The target was a cupin domain-containing protein from Alphaproteobacteria, annotated as an (S)-ureidoglycine aminohydrolase; the sequence used may cover only one domain.

Target sequence: MRLISFRDSLAPFEPWQPDPDRVVVAGATGGTQNLYESVDGRVFAGVWRASPGAWRVKYDEMEYCHITQGRARLTGSDGTVLDVSQGDGFVIPNGFEGVWEVLDAMEKHYVIVLPPDVHAP

Its site combined a hydrophobic patch with an acidic rim. The binder was a 76-residue helical minibinder.

Starting sequence: MSEEEREKGRVLYAIRHFLNAPFQLEGKLKRLYEAARELGMEEAARIVEEHMNGDSEERKRAADRIDRLYEEFYRR

Computed backbone of the complex, before any changes:
Amino acid sequence: MRLISFRDSLAPFEPWQPDPDRVVVAGATGGTQNLYESVDGRVFAGVWRASPGAWRVKYDEMEYCHITQGRARLTGSDGTVLDVSQGDGFVIPNGFEGVWEVLDAMEKHYVIVLPPDVHAP
Amino acid sequence: MSEEEREKGRVLYAIRHFLNAPFQLEGKLKRLYEAARELGMEEAARIVEEHMNGDSEERKRAADRIDRLYEEFYRR
Repeated sequence: MRLISFRDSLAPFEPWQPDPDRVVVAGATGGTQNLYESVDGRVFAGVWRASPGAWRVKYDEMEYCHITQGRARLTGSDGTVLDVSQGDGFVIPNGFEGVWEVLDAMEKHYVIVLPPDVHAP
Repeated sequence: MSEEEREKGRVLYAIRHFLNAPFQLEGKLKRLYEAARELGMEEAARIVEEHMNGDSEERKRAADRIDRLYEEFYRR
């Protein structure tokens, strides 16, 4: 497999919603269209969309996000705030803990990198 | 460690990650379930199934169980 165009993909979106125990503002639901997975299973890339809502997160991976539609706010447990909208790109580092809030119905393109398996050769 | 044992480790790593992280892919979990069964990892397969079919409490228990199974695998 060579190049993968997100625009031209016909893969269906898998349903997505936050864990009910983590919901802060109800309403978020949507889907994920994962379009790339590396051979070692550690890198994922695709499209995610969701309706407005907010939920608590604790990242155990790195994620690069590029917002293609809508607006979001990420609030760290330390009180820091990042507001993002269409056209913005940002990184959520491994270990980030806080609240993901979708302010307008949104879509993002993502790249997710899992940490190395410390036990792998 | 044999190639089969390395593959079991990779499958356990992936299950542990997807049960404990916010990034969720139902299709990936289904493939991990099948991989675990093909490798004879029946407890790992049950943990994935419980997570996919469970409520919040069942998913939390599944995550705890896979954490233990992953660590036990590498203590051998």

At the start, binder Phe18, Phe23 and Leu25 covered the patch formed by target Phe44, Tyr110 and Ile112. On the rim, binder Lys28 and Arg31 paired with target Glu37, and binder Arg59 and Lys60 with target Asp19 and Asp21. All structures and binding outcomes here came from computation, with no experimental measurement behind them.

Round 1 put isoleucine in place of His17, in the binder's first helix, and leucine in place of Pro22, in the following loop. The variant underperformed the starting design by a wide margin in silico. His17 had rested against target Asp60, Glu61 and Leu114, hydrogen-bonding to Glu61, while Pro22 had leaned on target Tyr59. The variant could not be placed reliably, so its contacts were unknown. Losing a polar side chain beside acidic residues may have hurt, but the substitutions were not separated.

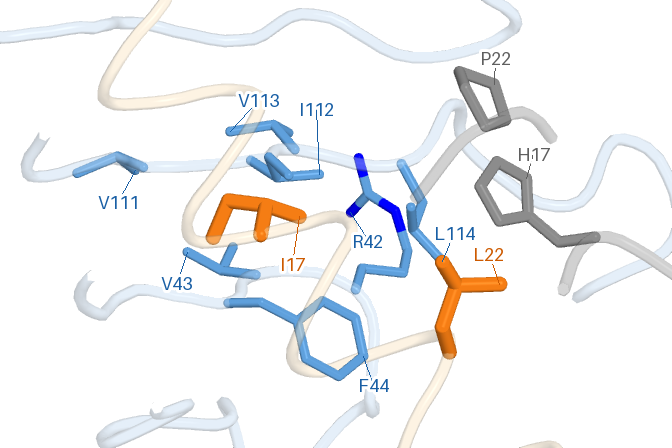
Isoleucine in place of His17 and leucine in place of Pro22, overlaid on the earlier pose near target Phe44, Ile112 and Leu114, with old side chains gray, new ones orange and target residues blue. In every panel, a dashed line is a polar contact in that particular model; the description keeps to bonds found in a majority of the models.

Round 2 tried glycine in place of Pro22 and serine in place of Gly27. Predicted affinity increased sharply, and this variant became the running best. Gly22 gave up proline's contact with target Tyr59 and only grazed target Lys58 and Glu61. Ser27, early in the second helix, kept the backbone hydrogen bond to target Glu14 and added a side-chain bond. Binder Gln24 also engaged target Trp16 and Gln17, although binder His17 lost its bond to target Glu61. A more flexible loop, the new hydroxyl, or both could have been responsible.

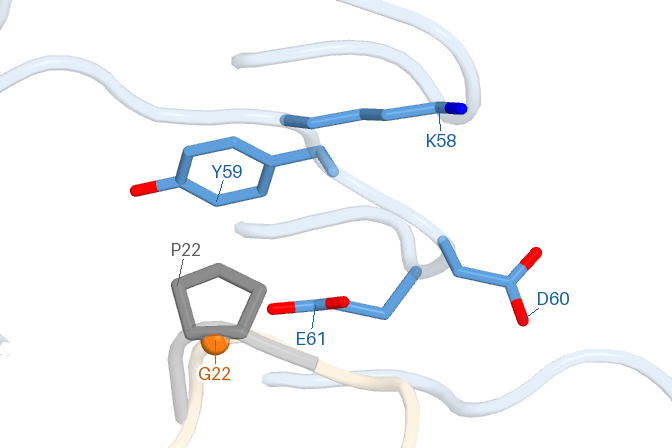
Glycine in place of Pro22, beside target Lys58, Tyr59, Asp60 and Glu61.

Round 3 introduced leucine in place of Ala14 and glycine in place of Ala21. The pair came out ahead in the prediction and was carried forward. From the first helix, Leu14 reached target Gly41, where alanine had made no lasting contact, while Gly21 stayed at the fringe of the interface. Binder Tyr13 gained packing against target Pro115, and binder His17 a hydrogen bond to target Asp60. The helix may have seated more snugly, though neither substitution could be credited alone.

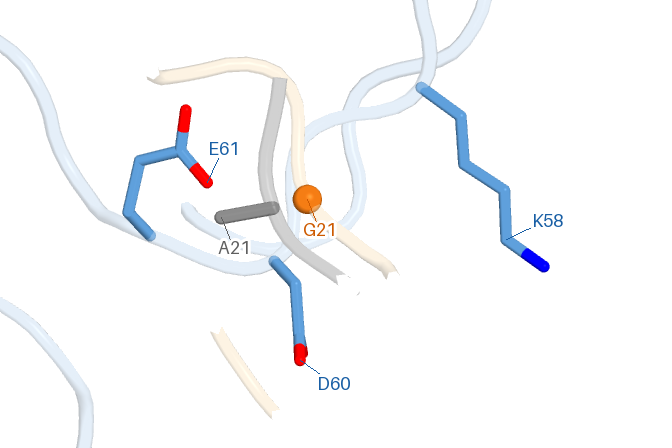
Glycine in place of Ala21, near target Lys58, Asp60 and Glu61.

Round 4 put glycine in place of Leu14 and methionine in place of Phe23. The result was expected to be a much weaker binder than the running best. Gly14 lost the contact with target Gly41, and binder Tyr13 no longer lay against target Pro115 and Pro116. Met23 retained phenylalanine's partners. Glycine may have loosened the helix, or flexible methionine may have filled the hydrophobic patch less well than a ring.

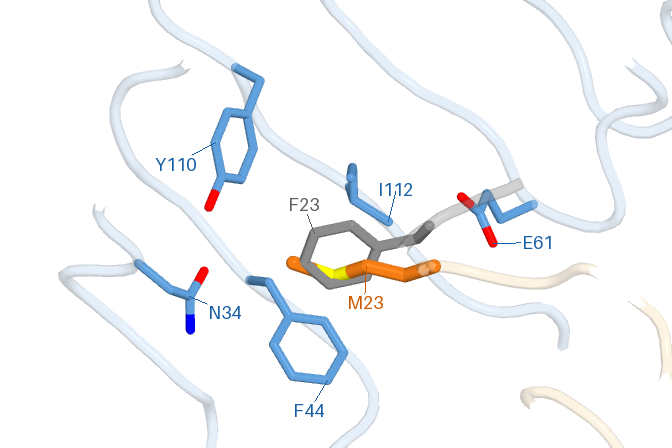
Methionine in place of Phe23, among target Phe44, Tyr110 and Ile112.

In round 5, with alanine in place of Arg10 and glutamate in place of Gln24, predicted affinity decreased. Arg10, in the first helix, had only brushed the target loop around Asp40, and alanine made no stable contact. Glu24 lost glutamine's packing against target Trp16 and its hydrogen bond to the backbone of target Gln17. A carboxylate cannot donate a hydrogen bond as an amide can, and both substitutions made the binder more negative against an acidic site; either effect might have contributed.

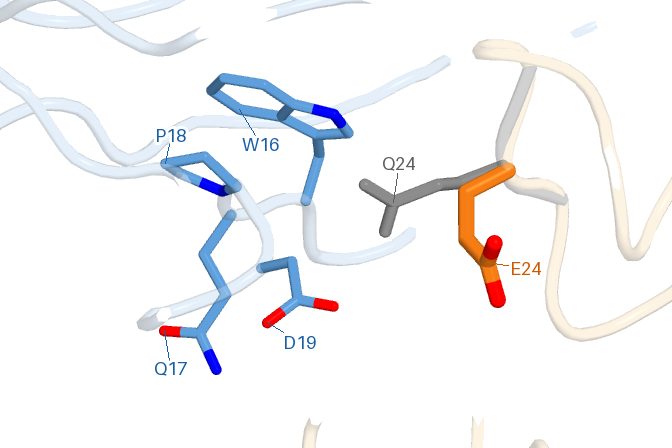
Glutamate in place of Gln24, near target Trp16, Gln17 and Asp19.

Round 6 combined tyrosine in place of Phe18 with arginine in place of Tyr70, and it underperformed in silico. Tyr18 still met target Phe44. In the fourth helix, Arg70 formed a salt bridge with target Asp117, replacing tyrosine's hydrogen bond there, but lost the packing against target His119. Binder Gln24 also let go of its partners. The added charge pairing apparently did not offset the other changes.

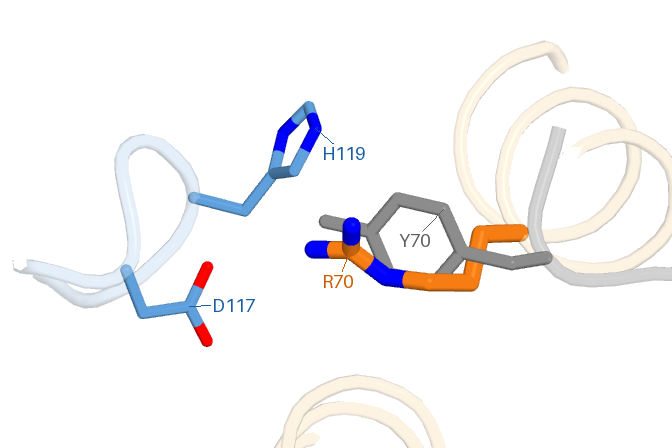
Arginine in place of Tyr70, with target Asp117 and His119.

Round 7 tested asparagine in place of Ser27, which came out behind in the prediction. Asn27 still hydrogen-bonded to target Glu14 through its side chain, but its backbone bond was gone. Serine's shorter reach probably made it easier for side chain and backbone to engage that glutamate together.

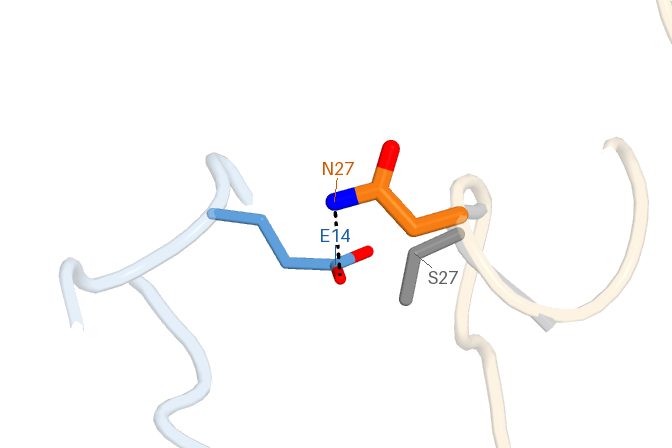
Asparagine in place of Ser27, beside target Glu14.

Round 8 put tyrosine in place of Gln24 and glutamine in place of Leu25. Together they were predicted to destabilize the complex greatly. Tyr24 only skimmed target Trp16 and made no bond to target Gln17. Leu25 had nestled against target Glu14, Asn34 and Phe44, of which Gln25 kept only Asn34. A polar amide was plausibly a poor substitute beside the aromatic patch, though both positions lost contacts.

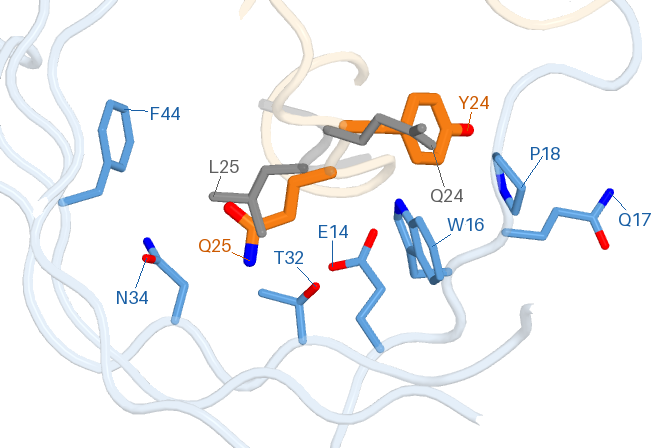
Tyrosine in place of Gln24 and glutamine in place of Leu25, near target Trp16, Asn34 and Phe44.

Round 9 brought lysine in place of Phe18 and tyrosine in place of Phe23, giving a design expected to be a weaker binder. Lys18 lost the contact with target Phe44. Tyr23 stayed against target Phe44 and Ile112, but exchanged packing with target Tyr110 for a hydrogen bond. Both substitutions added polarity over the hydrophobic patch, which may explain the decline.

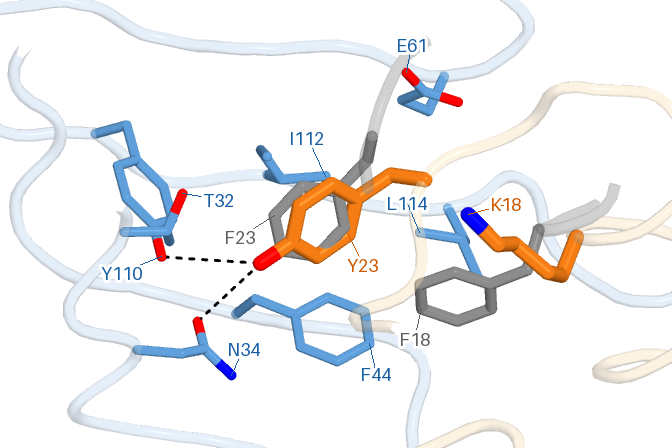
Lysine in place of Phe18 and tyrosine in place of Phe23, around target Phe44, Tyr110 and Ile112.

Round 10 tested asparagine in place of Glu26, at the start of the second helix. It outperformed the running best in silico and replaced it. Both residues bonded to target Glu14 through the binder's backbone, so direct contacts did not explain the gain. A likely reason was that the neutral amide relieved repulsion from the target's glutamate.

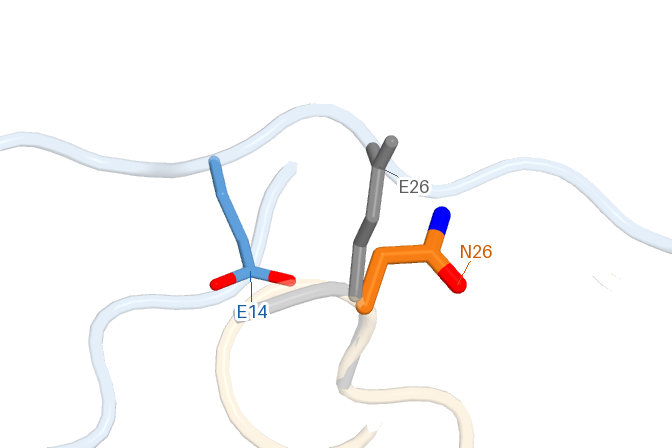
Asparagine in place of Glu26, next to target Glu14.

Round 11 tried asparagine in place of Gly22 and glutamate in place of Gln24. Predicted affinity was essentially unchanged, and the running best stood. By now the backbone of Gly22 was hydrogen-bonding to target Lys58 and Glu61. Asn22 kept those bonds, settled against target Val57 and Tyr59, and bonded to the latter. Glu24 again lost target Trp16 and Gln17, so a gain at one position may have cancelled a loss at the other.

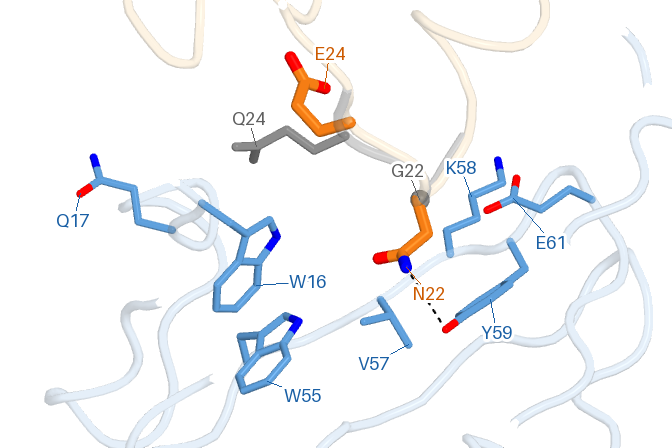
Asparagine in place of Gly22 and glutamate in place of Gln24, with target Trp16, Gln17, Val57 and Tyr59.

In round 12, arginine in place of Ser27 was predicted to destabilize the complex. Arg27 kept the backbone bond to target Glu14, but offered neither serine's side-chain bond nor a salt bridge. Binder Leu25 also lost contact with that glutamate. Opposite charge seemed insufficient without suitable geometry.

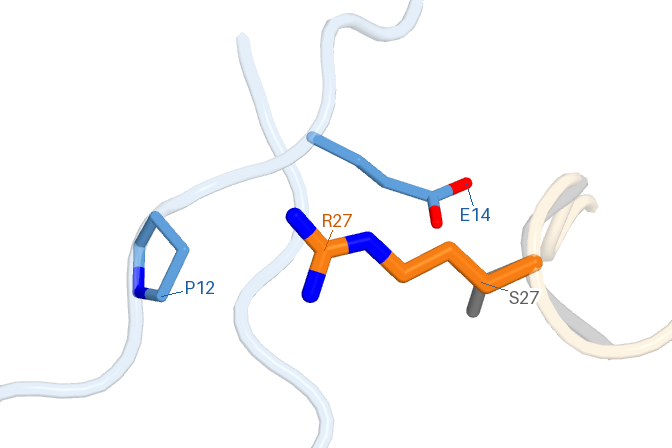
Arginine in place of Ser27, near target Pro12 and Glu14.

Round 13 put asparagine in place of Leu25, and predicted affinity decreased steeply. Asn25 made only glancing contact with target Glu14, Asn34 and Phe44, where leucine had fitted closely. This isolated substitution suggested that the loop needed nonpolar bulk here, consistent with round 8.

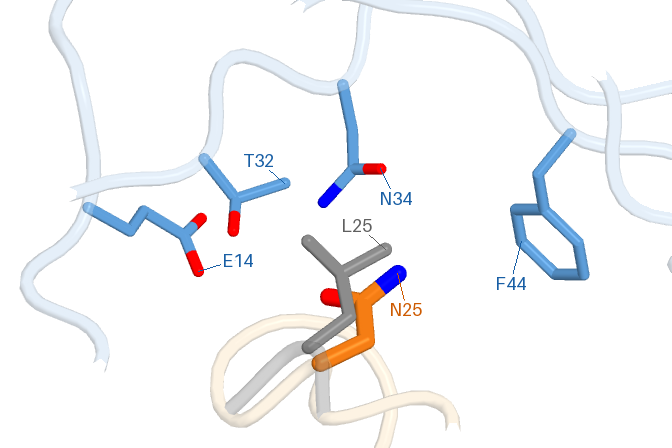
Asparagine in place of Leu25, among target Glu14, Asn34 and Phe44.

Round 14 introduced histidine in place of both Phe23 and Gln24. The variant came out far behind in the prediction. His23 held on to target Ile112 but lost target Phe44 and Tyr110, along with its backbone bond to target Glu61. His24 found no consistent partner. The smaller, more polar ring probably covered the patch poorly, although the loss of Gln24 may have shared the blame.

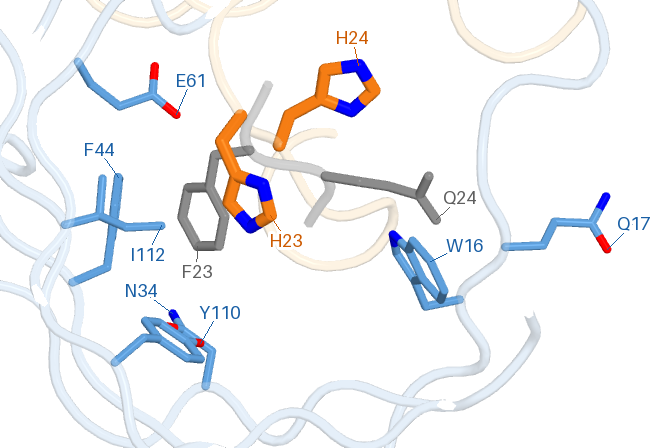
Histidine in place of Phe23 and Gln24, near target Trp16, Phe44, Tyr110 and Ile112.

Round 15 paired phenylalanine in place of Leu25 with histidine in place of Tyr70, and the design underperformed in silico. Phe25 touched the same target residues as leucine, but binder Gly22 lost its backbone bonds. His70 scarcely reached target Asp117 and no longer met target His119. The larger ring may have shifted the loop, or the shorter histidine may have weakened the fourth helix's hold.

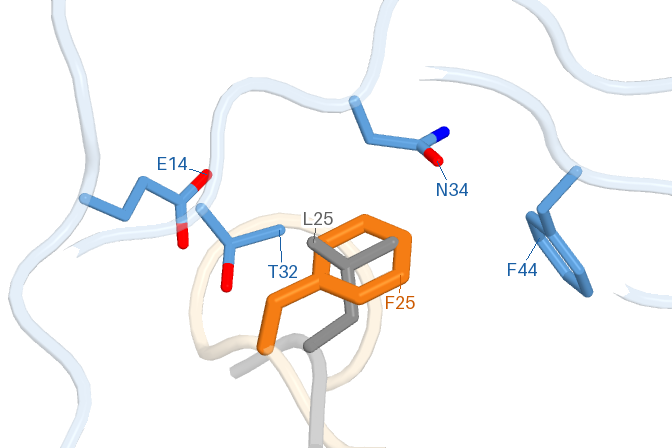
Phenylalanine in place of Leu25, beside target Glu14, Asn34 and Phe44.

Round 16 tested phenylalanine in place of Ser27, yielding what was expected to be a far weaker binder. The ring lay against target Glu14 and Asn34 but could not supply serine's side-chain hydrogen bond. Binder Gly22 lost its bond to target Glu61, and binder Gln24 disengaged from target Trp16 and Gln17. The added bulk appeared to displace the neighboring loop.

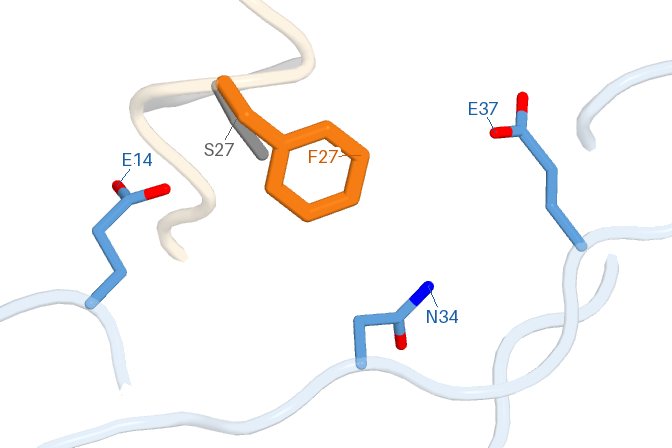
Phenylalanine in place of Ser27, with target Glu14, Asn34 and Glu37.

Round 17 put phenylalanine in place of Tyr74, in the fourth helix. It came out about level in the prediction and was not kept. Either ring rested against target His119, suggesting that the hydroxyl contributed little.

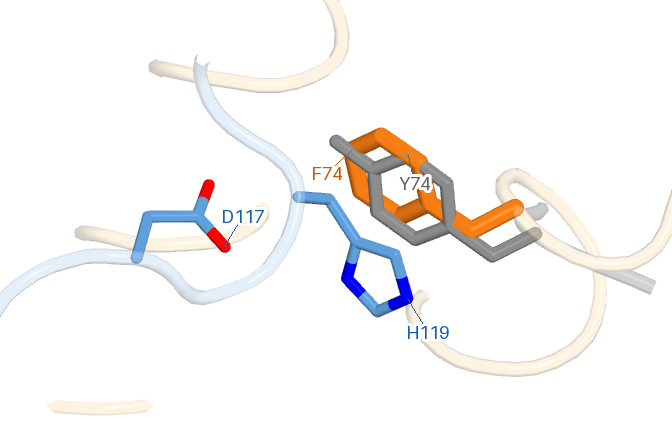
Phenylalanine in place of Tyr74, near target Asp117 and His119.

The best design overall was that of round 10, carrying Leu14, Gly21, Gly22, Asn26 and Ser27. It was expected to be a much stronger binder than the starting design.

Final sequence: MSEEEREKGRVLYLIRHFLNGGFQLNSKLKRLYEAARELGMEEAARIVEEHMNGDSEERKRAADRIDRLYEEFYRR

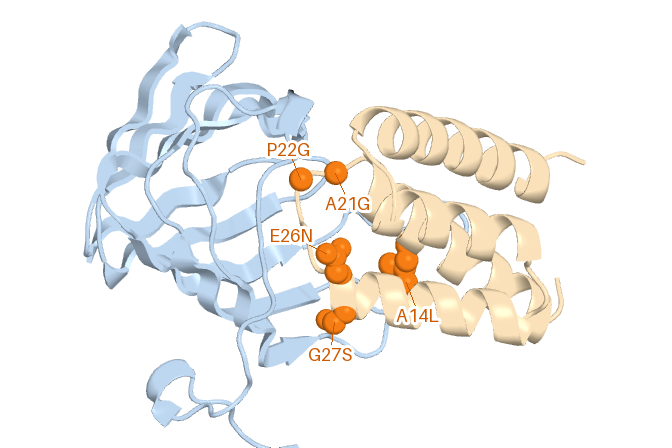
The whole final complex, with the target pale blue, the binder pale orange and the side chains that differ from the start as orange spheres.

Taken together, the predictions favored a hydrophobic center, with binder Phe18, Phe23 and Leu25 gathered around target Phe44, and binder Phe23 also reaching target Tyr110 and Ile112. Every variant that made this center more polar fell behind, although only position 25 was tested alone. Beside target Glu14, they favored a neutral residue at binder position 26 and a small hydrogen-bond donor at 27, where serine beat asparagine, arginine and phenylalanine. Binder Leu14 and the loop glycines at 21 and 22 were favored as parts of paired substitutions.

Around that center, the preferred models kept binder His17 bonded to target Asp60, the amide of binder Gln24 at target Trp16 and Gln17, and binder Tyr13 and Tyr70 along the target's tail near Asp117. Basic residues at binder positions 28, 31, 59 and 60 met the acidic rim but were never varied, and position 74 accepted either tyrosine or phenylalanine. The predictions argued against a short polar side chain at binder position 25, bulk at 27 and negative charge close to target Glu14.